The target was an HK97 gp10 family phage protein from Roseobacteraceae, or possibly one domain of it. Its binding site combined a largely nonpolar helical surface with an exposed strand and neighboring loops.

Target sequence: MTQNFAADVRRMTEKAKANMEFVFKASVQDVSELMTRRQPSVKDTGGTFQEGYVPVDEGELINSVEVSVNGAITGQGGNDAPPDFVASLGTLQLGGAAEVVFTAPHARPMEYGFRTRDDNGDADSQYAGGDVDVPGRFFVRNAVQNWGVIVDQNARLFED

The starting design was a 63-residue minibinder with two helices and two strands: MTLLEALNKKYFSMDSRVKTVKNKDGELVDIIVPTIKVNINPDKDQEEFEKTILEIQEELKKQ

The predicted pose of the binder on its target:
């Protein structure tokens, strides 16, 4: 019997902290990728609306993505792409916090939906004519709802 | 459930909120902020964290 019960507990604790930190960082990266996935082209999907995807109109929404770690901005979207989440979340540690933010003014109405009176006749838009309820895209909410699954999937990398 | 899964479930959180900020034009706009954090700092709370690990490990052995 080892006389080093305290050392064994300390070793187990340090391993748990390292594994939790890996899972935390990987899971934040994965949920950020899920949250910022762009709507596939109309050629590939045959449609103009797809829940859970970021609209691609001129890239304004996806280009507005900012990543911060502990209150400091570490990444910014651009060129019709989100930031590199591996790089931008690289300073995230256990005990820290990350935020992934859509800073465009229309982010909230695209996420949750809105009512409009647009009657300009855009045939490619669900917004054509009169009072139109535009359904929410829920790209943030759908990603957040997968947090638990994403965390568990990453944790299983340490099972053998 | 493993020890790691139990620890992550206990200490990780994620939620989203709407935050109002002022843009470069001076207009107030709402942005969506998912916030992801750990509810304990293991370096600051080492003894409590060690105790929690042992308790979870004992509970998992009962299942």
């Amino acid at each position: 019997m080892t006389q080093n019960f305290a050392a064994d507990v300390r070793r187990m604790t340090e391993k748990a902290k390292a594994n939790m930190e890996f899972v935390f960082k990987a899971s934040v990266q994965d949920v950020s990728e899920l949250m910022t996935r762009r709507q596939p082209s109309v050629k590939d999907t045959g449609g103009t609306f797809q829940e859970g995807y970021v609209p691609v109109d001129e890239g304004e929404l996806i280009n507005s993505v900012e990543v911060s770690v502990n209150g400091a901005i570490t990444g910014q979207g651009g060129n019709d792409a989100p930031p590199d989440f591996v790089a931008s979340l690289g300073t995230l540690q256990l005990g820290g916090a990350a935020e992934v933010v859509f800073t465009a003014p229309h982010a909230r109405p695209m996420e949750y939906g809105f009512r409009t009176r647009d009657d300009n006749g855009d045939a490619d838009s669900q917004y054509a004519g009169g009072d139109v309820d535009v359904p929410g895209r829920f790209f943030v909410r759908n990603a957040v709802q997968n947090w638990g699954v994403i965390v568990d999937q990453n944790a299983r990398l340490f099972e053998d | 459930m493993t020890l790691l899964e139990a620890l992550n479930k206990k200490y990780f959180s994620m939620d989203s909120r709407v935050k109002t900020v002022k843009n470069k034009d001076g207009e107030l706009v709402d942005i969506i902020v998912p916030t992801i954090k750990v509810n304990i700092n293991p370096d600051k709370d080492q003894e409590e964290f060690e105790k929690t690990i042992l308790e979870i490990q004992e509970e998992l052995k009962k299942q």

All structures and binding outcomes described here came from computer prediction, not from experiment. Each mutant was built on the running best and replaced it only if predicted to bind better.

## Mutant 1: position 41

Predicted affinity for the N41→D mutant stayed about the same. The binder's loop residue N41 had no consistent partner, and aspartate only grazed target G95, so the new charge apparently had little to act on. The starting design remained the running best.

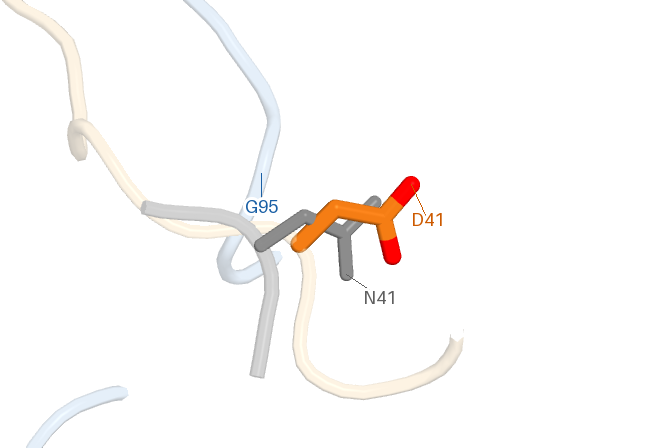
N41→D beside target G95, with the old side chain in gray, the new one in orange and the target's residues in blue. Each close-up shows one of several predicted models, with close polar atoms joined by dashes; the text counts only contacts that most of the models share.

## Mutant 2: position 4

The binder was modified by L4→M, and its modelled affinity fell. In the first helix, leucine had rested against target N19, M20, A155 and F158. Methionine reached target A16 and V23 but left F158, suggesting that a branched side chain fitted this patch better than a longer, flexible one.

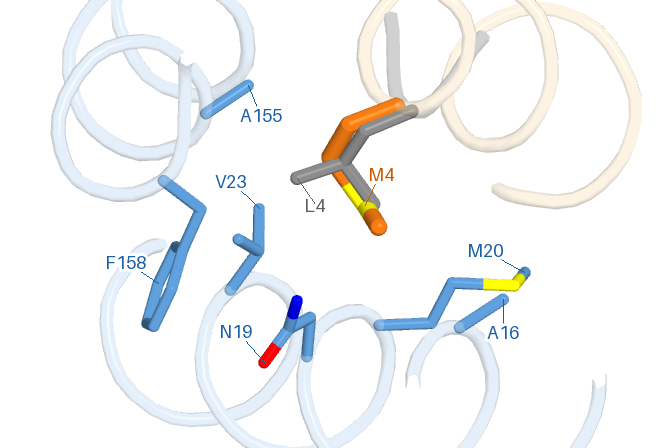
L4→M among target A16, N19, M20, V23, A155 and F158.

## Mutant 3: position 50

Per the model, binding after E50→D moved downward. Glutamate, in the binder's second helix, had lain against target V9, R10 and T13. Aspartate kept the salt bridge to R10 and hydrogen-bonded to T13 but no longer reached V9, so lost nonpolar contact may have been the cost.

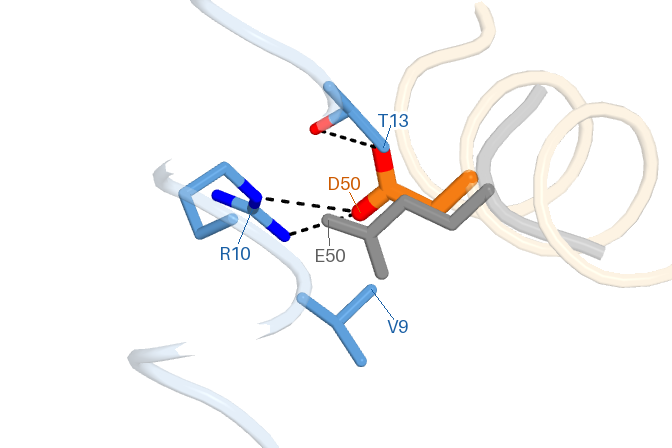
E50→D near target V9, R10 and T13.

## Mutant 4: position 54

Computed affinity for L54→V was essentially unchanged. Both side chains touched target V9 from the second helix, so the smaller hydrophobic residue seemed sufficient. The swap was not kept.

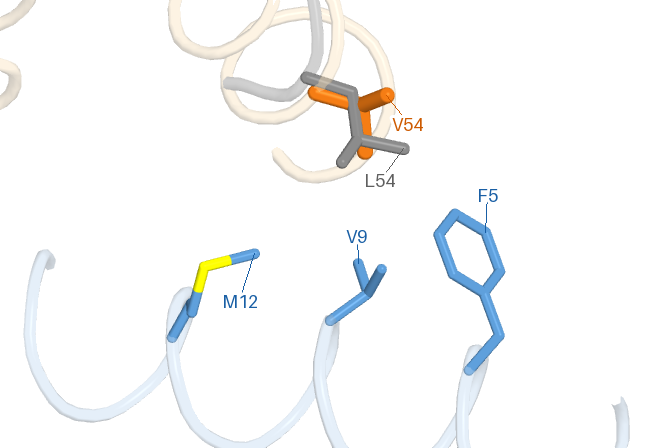
L54→V with target F5, V9 and M12.

## Mutant 5: position 12

With F12→W, the binder's predicted affinity fell sharply. Phenylalanine, on the first strand, had nestled among target M20, V23, F24, L94, W147 and V151. Tryptophan's larger ring may not have fitted this hydrophobic pocket, though the mutant gave no reliable binding arrangement to inspect.

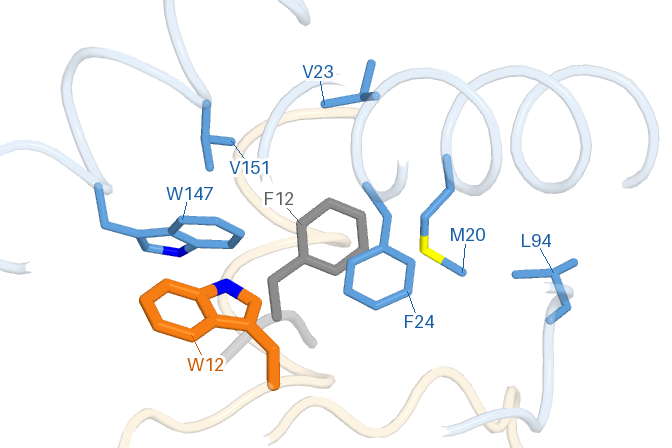
F12→W with target M20, V23, F24, L94, W147 and V151.

## Mutant 6: position 18

Modelled binding after V18→L moved neither up nor down. Valine, also on the first strand, had touched target R108 and Y112, while leucine retained only R108. The extra bulk brought no evident benefit, and valine stayed.

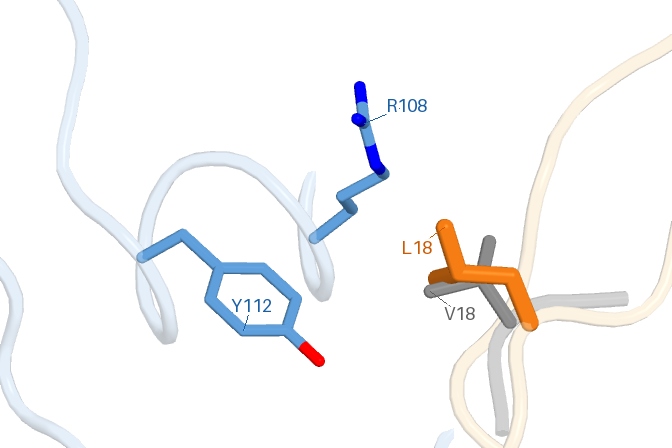
V18→L beside target R108 and Y112.

## Mutant 7: position 2

Predicted affinity for T2→S stayed level. Near the binder's N-terminus, threonine had only brushed target E159, and serine had no lasting contact. Removing a methyl group at this fringe seemed to matter little, and the swap was set aside.

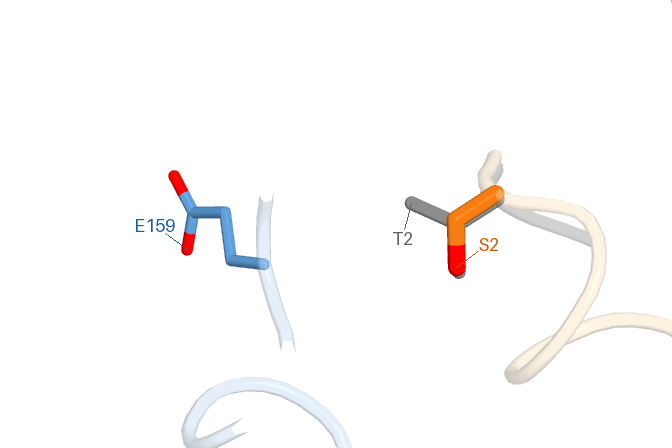
T2→S near target E159.

## Mutant 8: position 12

The swap F12→Y lowered the binder's computed affinity. The model could not place this mutant with confidence, so any explanation was tentative. Tyrosine's hydroxyl would have added both length and polarity within the greasy pocket around target F24 and W147.

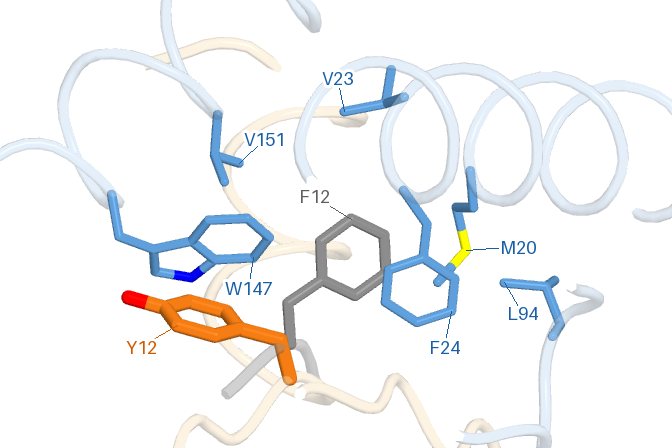
F12→Y with target M20, V23, F24, L94, W147 and V151.

## Mutant 9: position 49

Per the model, F49→W weakened binding. From the second helix, phenylalanine had covered target T13, K17 and M20, and tryptophan gave up T13. The binder also shifted, its V18 leaving target R108 and Y112, which suggested that the larger ring could not be housed without disturbing distant contacts.

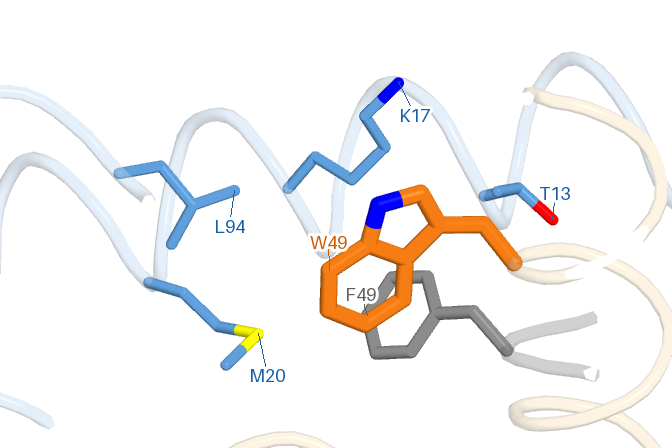
F49→W with target T13, K17, M20 and L94.

## Mutant 10: position 2

Predicted affinity for the T2→E mutant went down. Glutamate found no stable partner where threonine had grazed target E159, and the distant salt bridge between binder E50 and target R10 disappeared. Since neutral serine had been tolerated, repulsion from E159 was plausible, though the contacts did not show it.

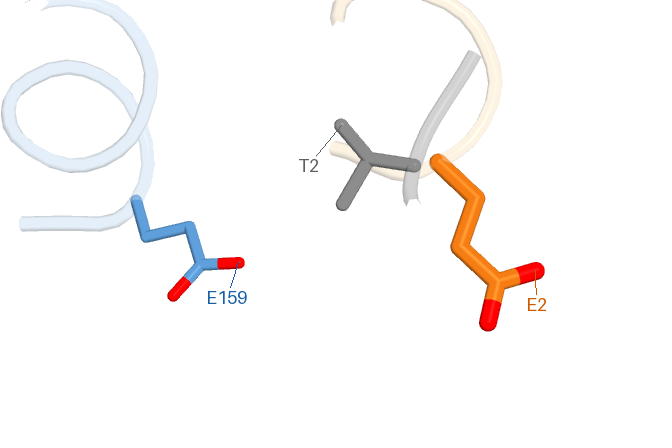
T2→E near target E159.

## Mutant 11: position 12

The binder took the swap F12→L, and its expected affinity dropped. Of the target residues surrounding phenylalanine, leucine touched only F24. With larger, more polar and smaller replacements all faring worse, the pocket appeared closely matched to a plain phenyl ring.

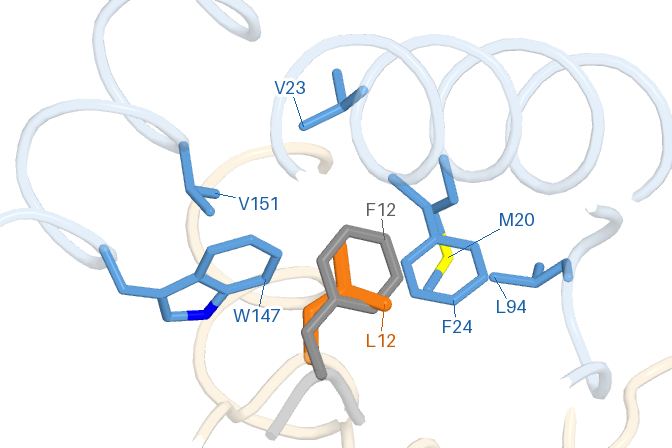
F12→L with target M20, V23, F24, L94, W147 and V151.

## Mutant 12: position 29

Modelled binding after V29→E moved upward, making this the new running best. On the second strand, valine had touched target P105, whereas glutamate had no regular partner. The binder shifted, and its P34 gained a backbone hydrogen bond to target F102 and contact with A107, while its V18 and D30 left target R108. The gain may have come from this repositioning, as no direct glutamate contact explained it.

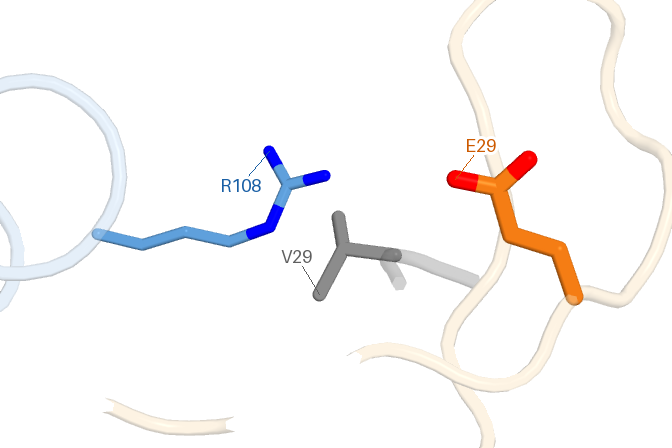
V29→E near target R108, with the old binder laid onto the new pose.

## Mutant 13: position 5

Predicted affinity for E5→K went down steeply. Glutamate, in the first helix, had sat near the acidic target residues D152 and E159. Lysine formed a salt bridge with E159 and touched target A155, but also approached the positive target R156. That repulsion may have contributed, although the contacts did not readily explain so large a loss.

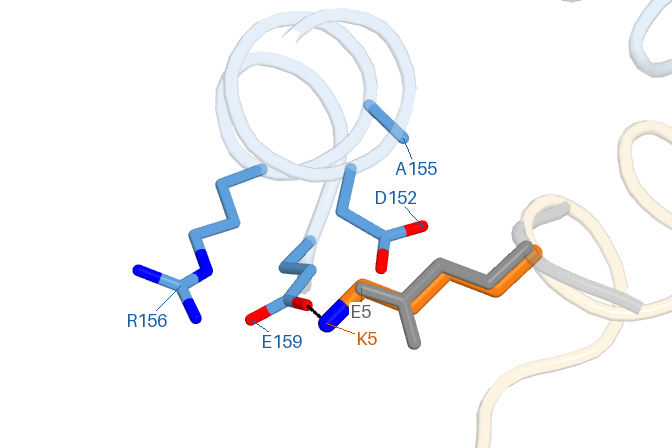
E5→K among target D152, A155, R156 and E159.

## Mutant 14: positions 36 and 50

The binder was modified by I36→G + E50→I, and its computed affinity rose, giving a new running best. On the second strand, I36 had touched target M35 and V100 and hydrogen-bonded to the V100 backbone. Glycine bonded to target A98 instead, as the binder shifted again. Isoleucine at 50 kept contact with target V9 but gave up T13 and the R10 salt bridge, while binder D30 paired with target R108.

Glycine may have let the strand settle differently, and isoleucine suited the nonpolar V9, but neither swap was tested alone.

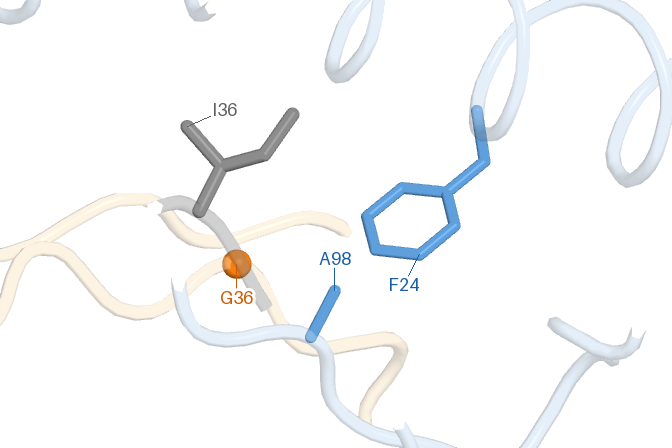
I36→G with target F24 and A98, the old binder laid onto the new pose.

## Mutant 15: position 34

Per the model, P34→T strengthened binding, and it was carried forward. Threonine kept proline's contact with target M35 and its backbone hydrogen bond to V100, but lost side-chain contact with target V100 and V140. Elsewhere, binder M14, V18 and I31 gained target V28, Y112 and T103, respectively. Threonine suits strands, whereas proline constrains the backbone and lacks an amide hydrogen, so a more regular second strand may have helped.

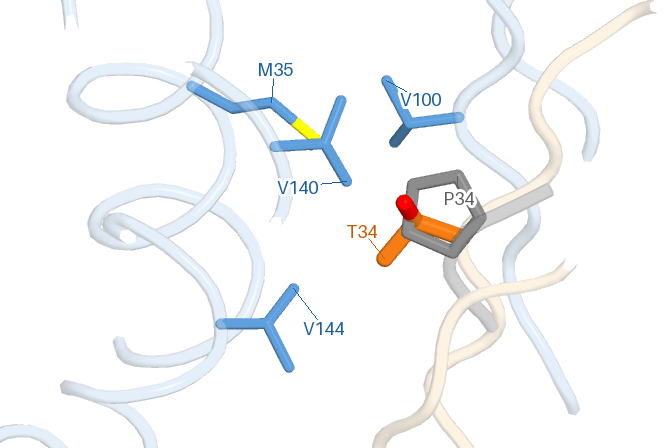
P34→T with target M35, V100, V140 and V144.

## Mutant 16: positions 32 and 37

Predicted affinity for I32→F + K37→Q declined. Both sat on the second strand. Phenylalanine kept the backbone bond to target F102 but traded target R108 for Y112, which binder V18 no longer touched. Glutamine lay against target A97, as lysine had. The ring may have crowded its neighbor, but the lost charge could also have mattered.

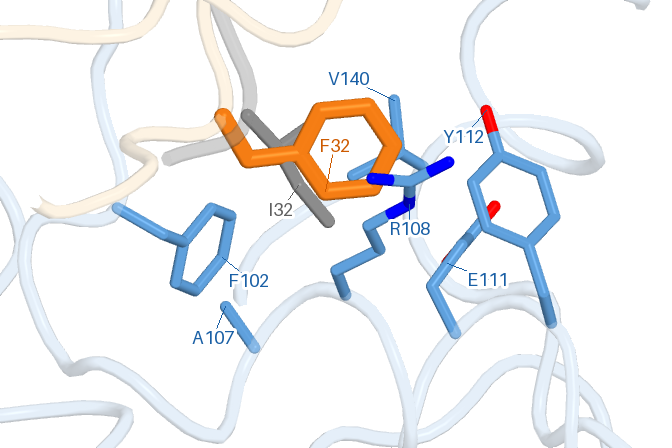
I32→F with target F102, A107, R108, E111, Y112 and V140.

## Mutant 17: positions 7 and 40

With L7→A + I40→L, the binder's modelled affinity fell. Alanine in the first helix still touched target M20, and leucine in the loop kept the backbone bond to target G95. However, binder L3 and Y11 lost target M12 and M20, respectively. The smaller alanine may have loosened the helix's packing, though the two swaps could not be separated.

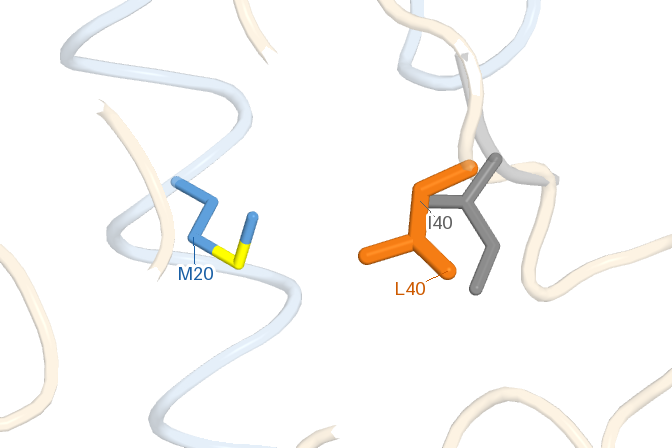
I40→L with target M20.

## Mutant 18: position 31

Computed binding after I31→T moved neither way. On the second strand, isoleucine had touched target V101 and T103, and threonine kept only T103. A smaller, polar, β-branched residue seemed tolerable here, but it was not adopted.

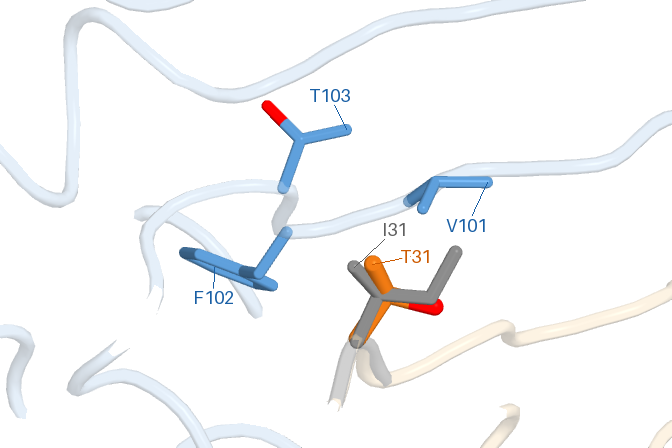
I31→T beside target V101, F102 and T103.

## The final design

The best design was mutant 15, carrying V29→E + P34→T + I36→G + E50→I. It was predicted to bind far better than the start, with a confidently modelled interface.

Final sequence: MTLLEALNKKYFSMDSRVKTVKNKDGELEDIIVTTGKVNINPDKDQEEFIKTILEIQEELKKQ

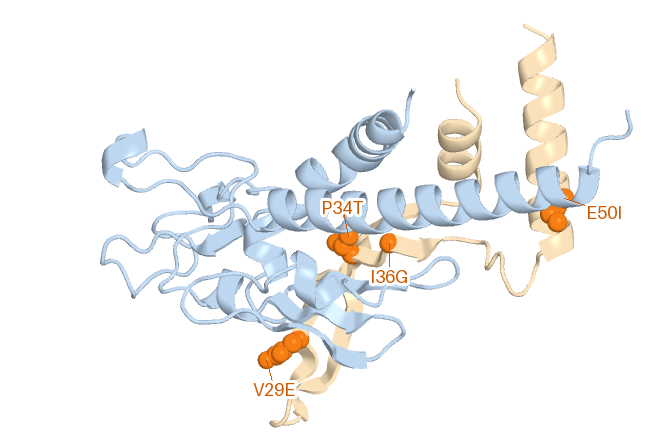
The final complex, with the target in pale blue, the binder in pale orange and side chains that differ from the start as orange spheres.

## What the predictions favored

The predictions favored well-fitted hydrophobic side chains against the target's helices: binder F12 in the pocket around target F24 and W147, binder L4 against target M20 and F158, and binder F49 across target T13, K17 and M20. Tryptophan at 12 or 49, tyrosine or leucine at 12, and methionine at 4 were all disfavored.

They also favored a binder strand paired along the target's exposed one, with backbone hydrogen bonds from binder I32, T34, G36, V38 and I40 to target F102, V100, A98, G96 and G95. Threonine was preferred to proline at binder position 34, and glutamate to valine at 29. Glycine at 36 and isoleucine at 50 were supported only as a pair.

Binder D30, K9 and D43 formed salt bridges with target R108, D152 and K17, but charge pairing alone was a poor guide. The predictions argued against lysine at binder position 5 and aspartate at 50, despite their salt bridges, and against glutamate at 2. Binder positions 18, 31, 41 and 54 tolerated the modest swaps tried without gaining from them.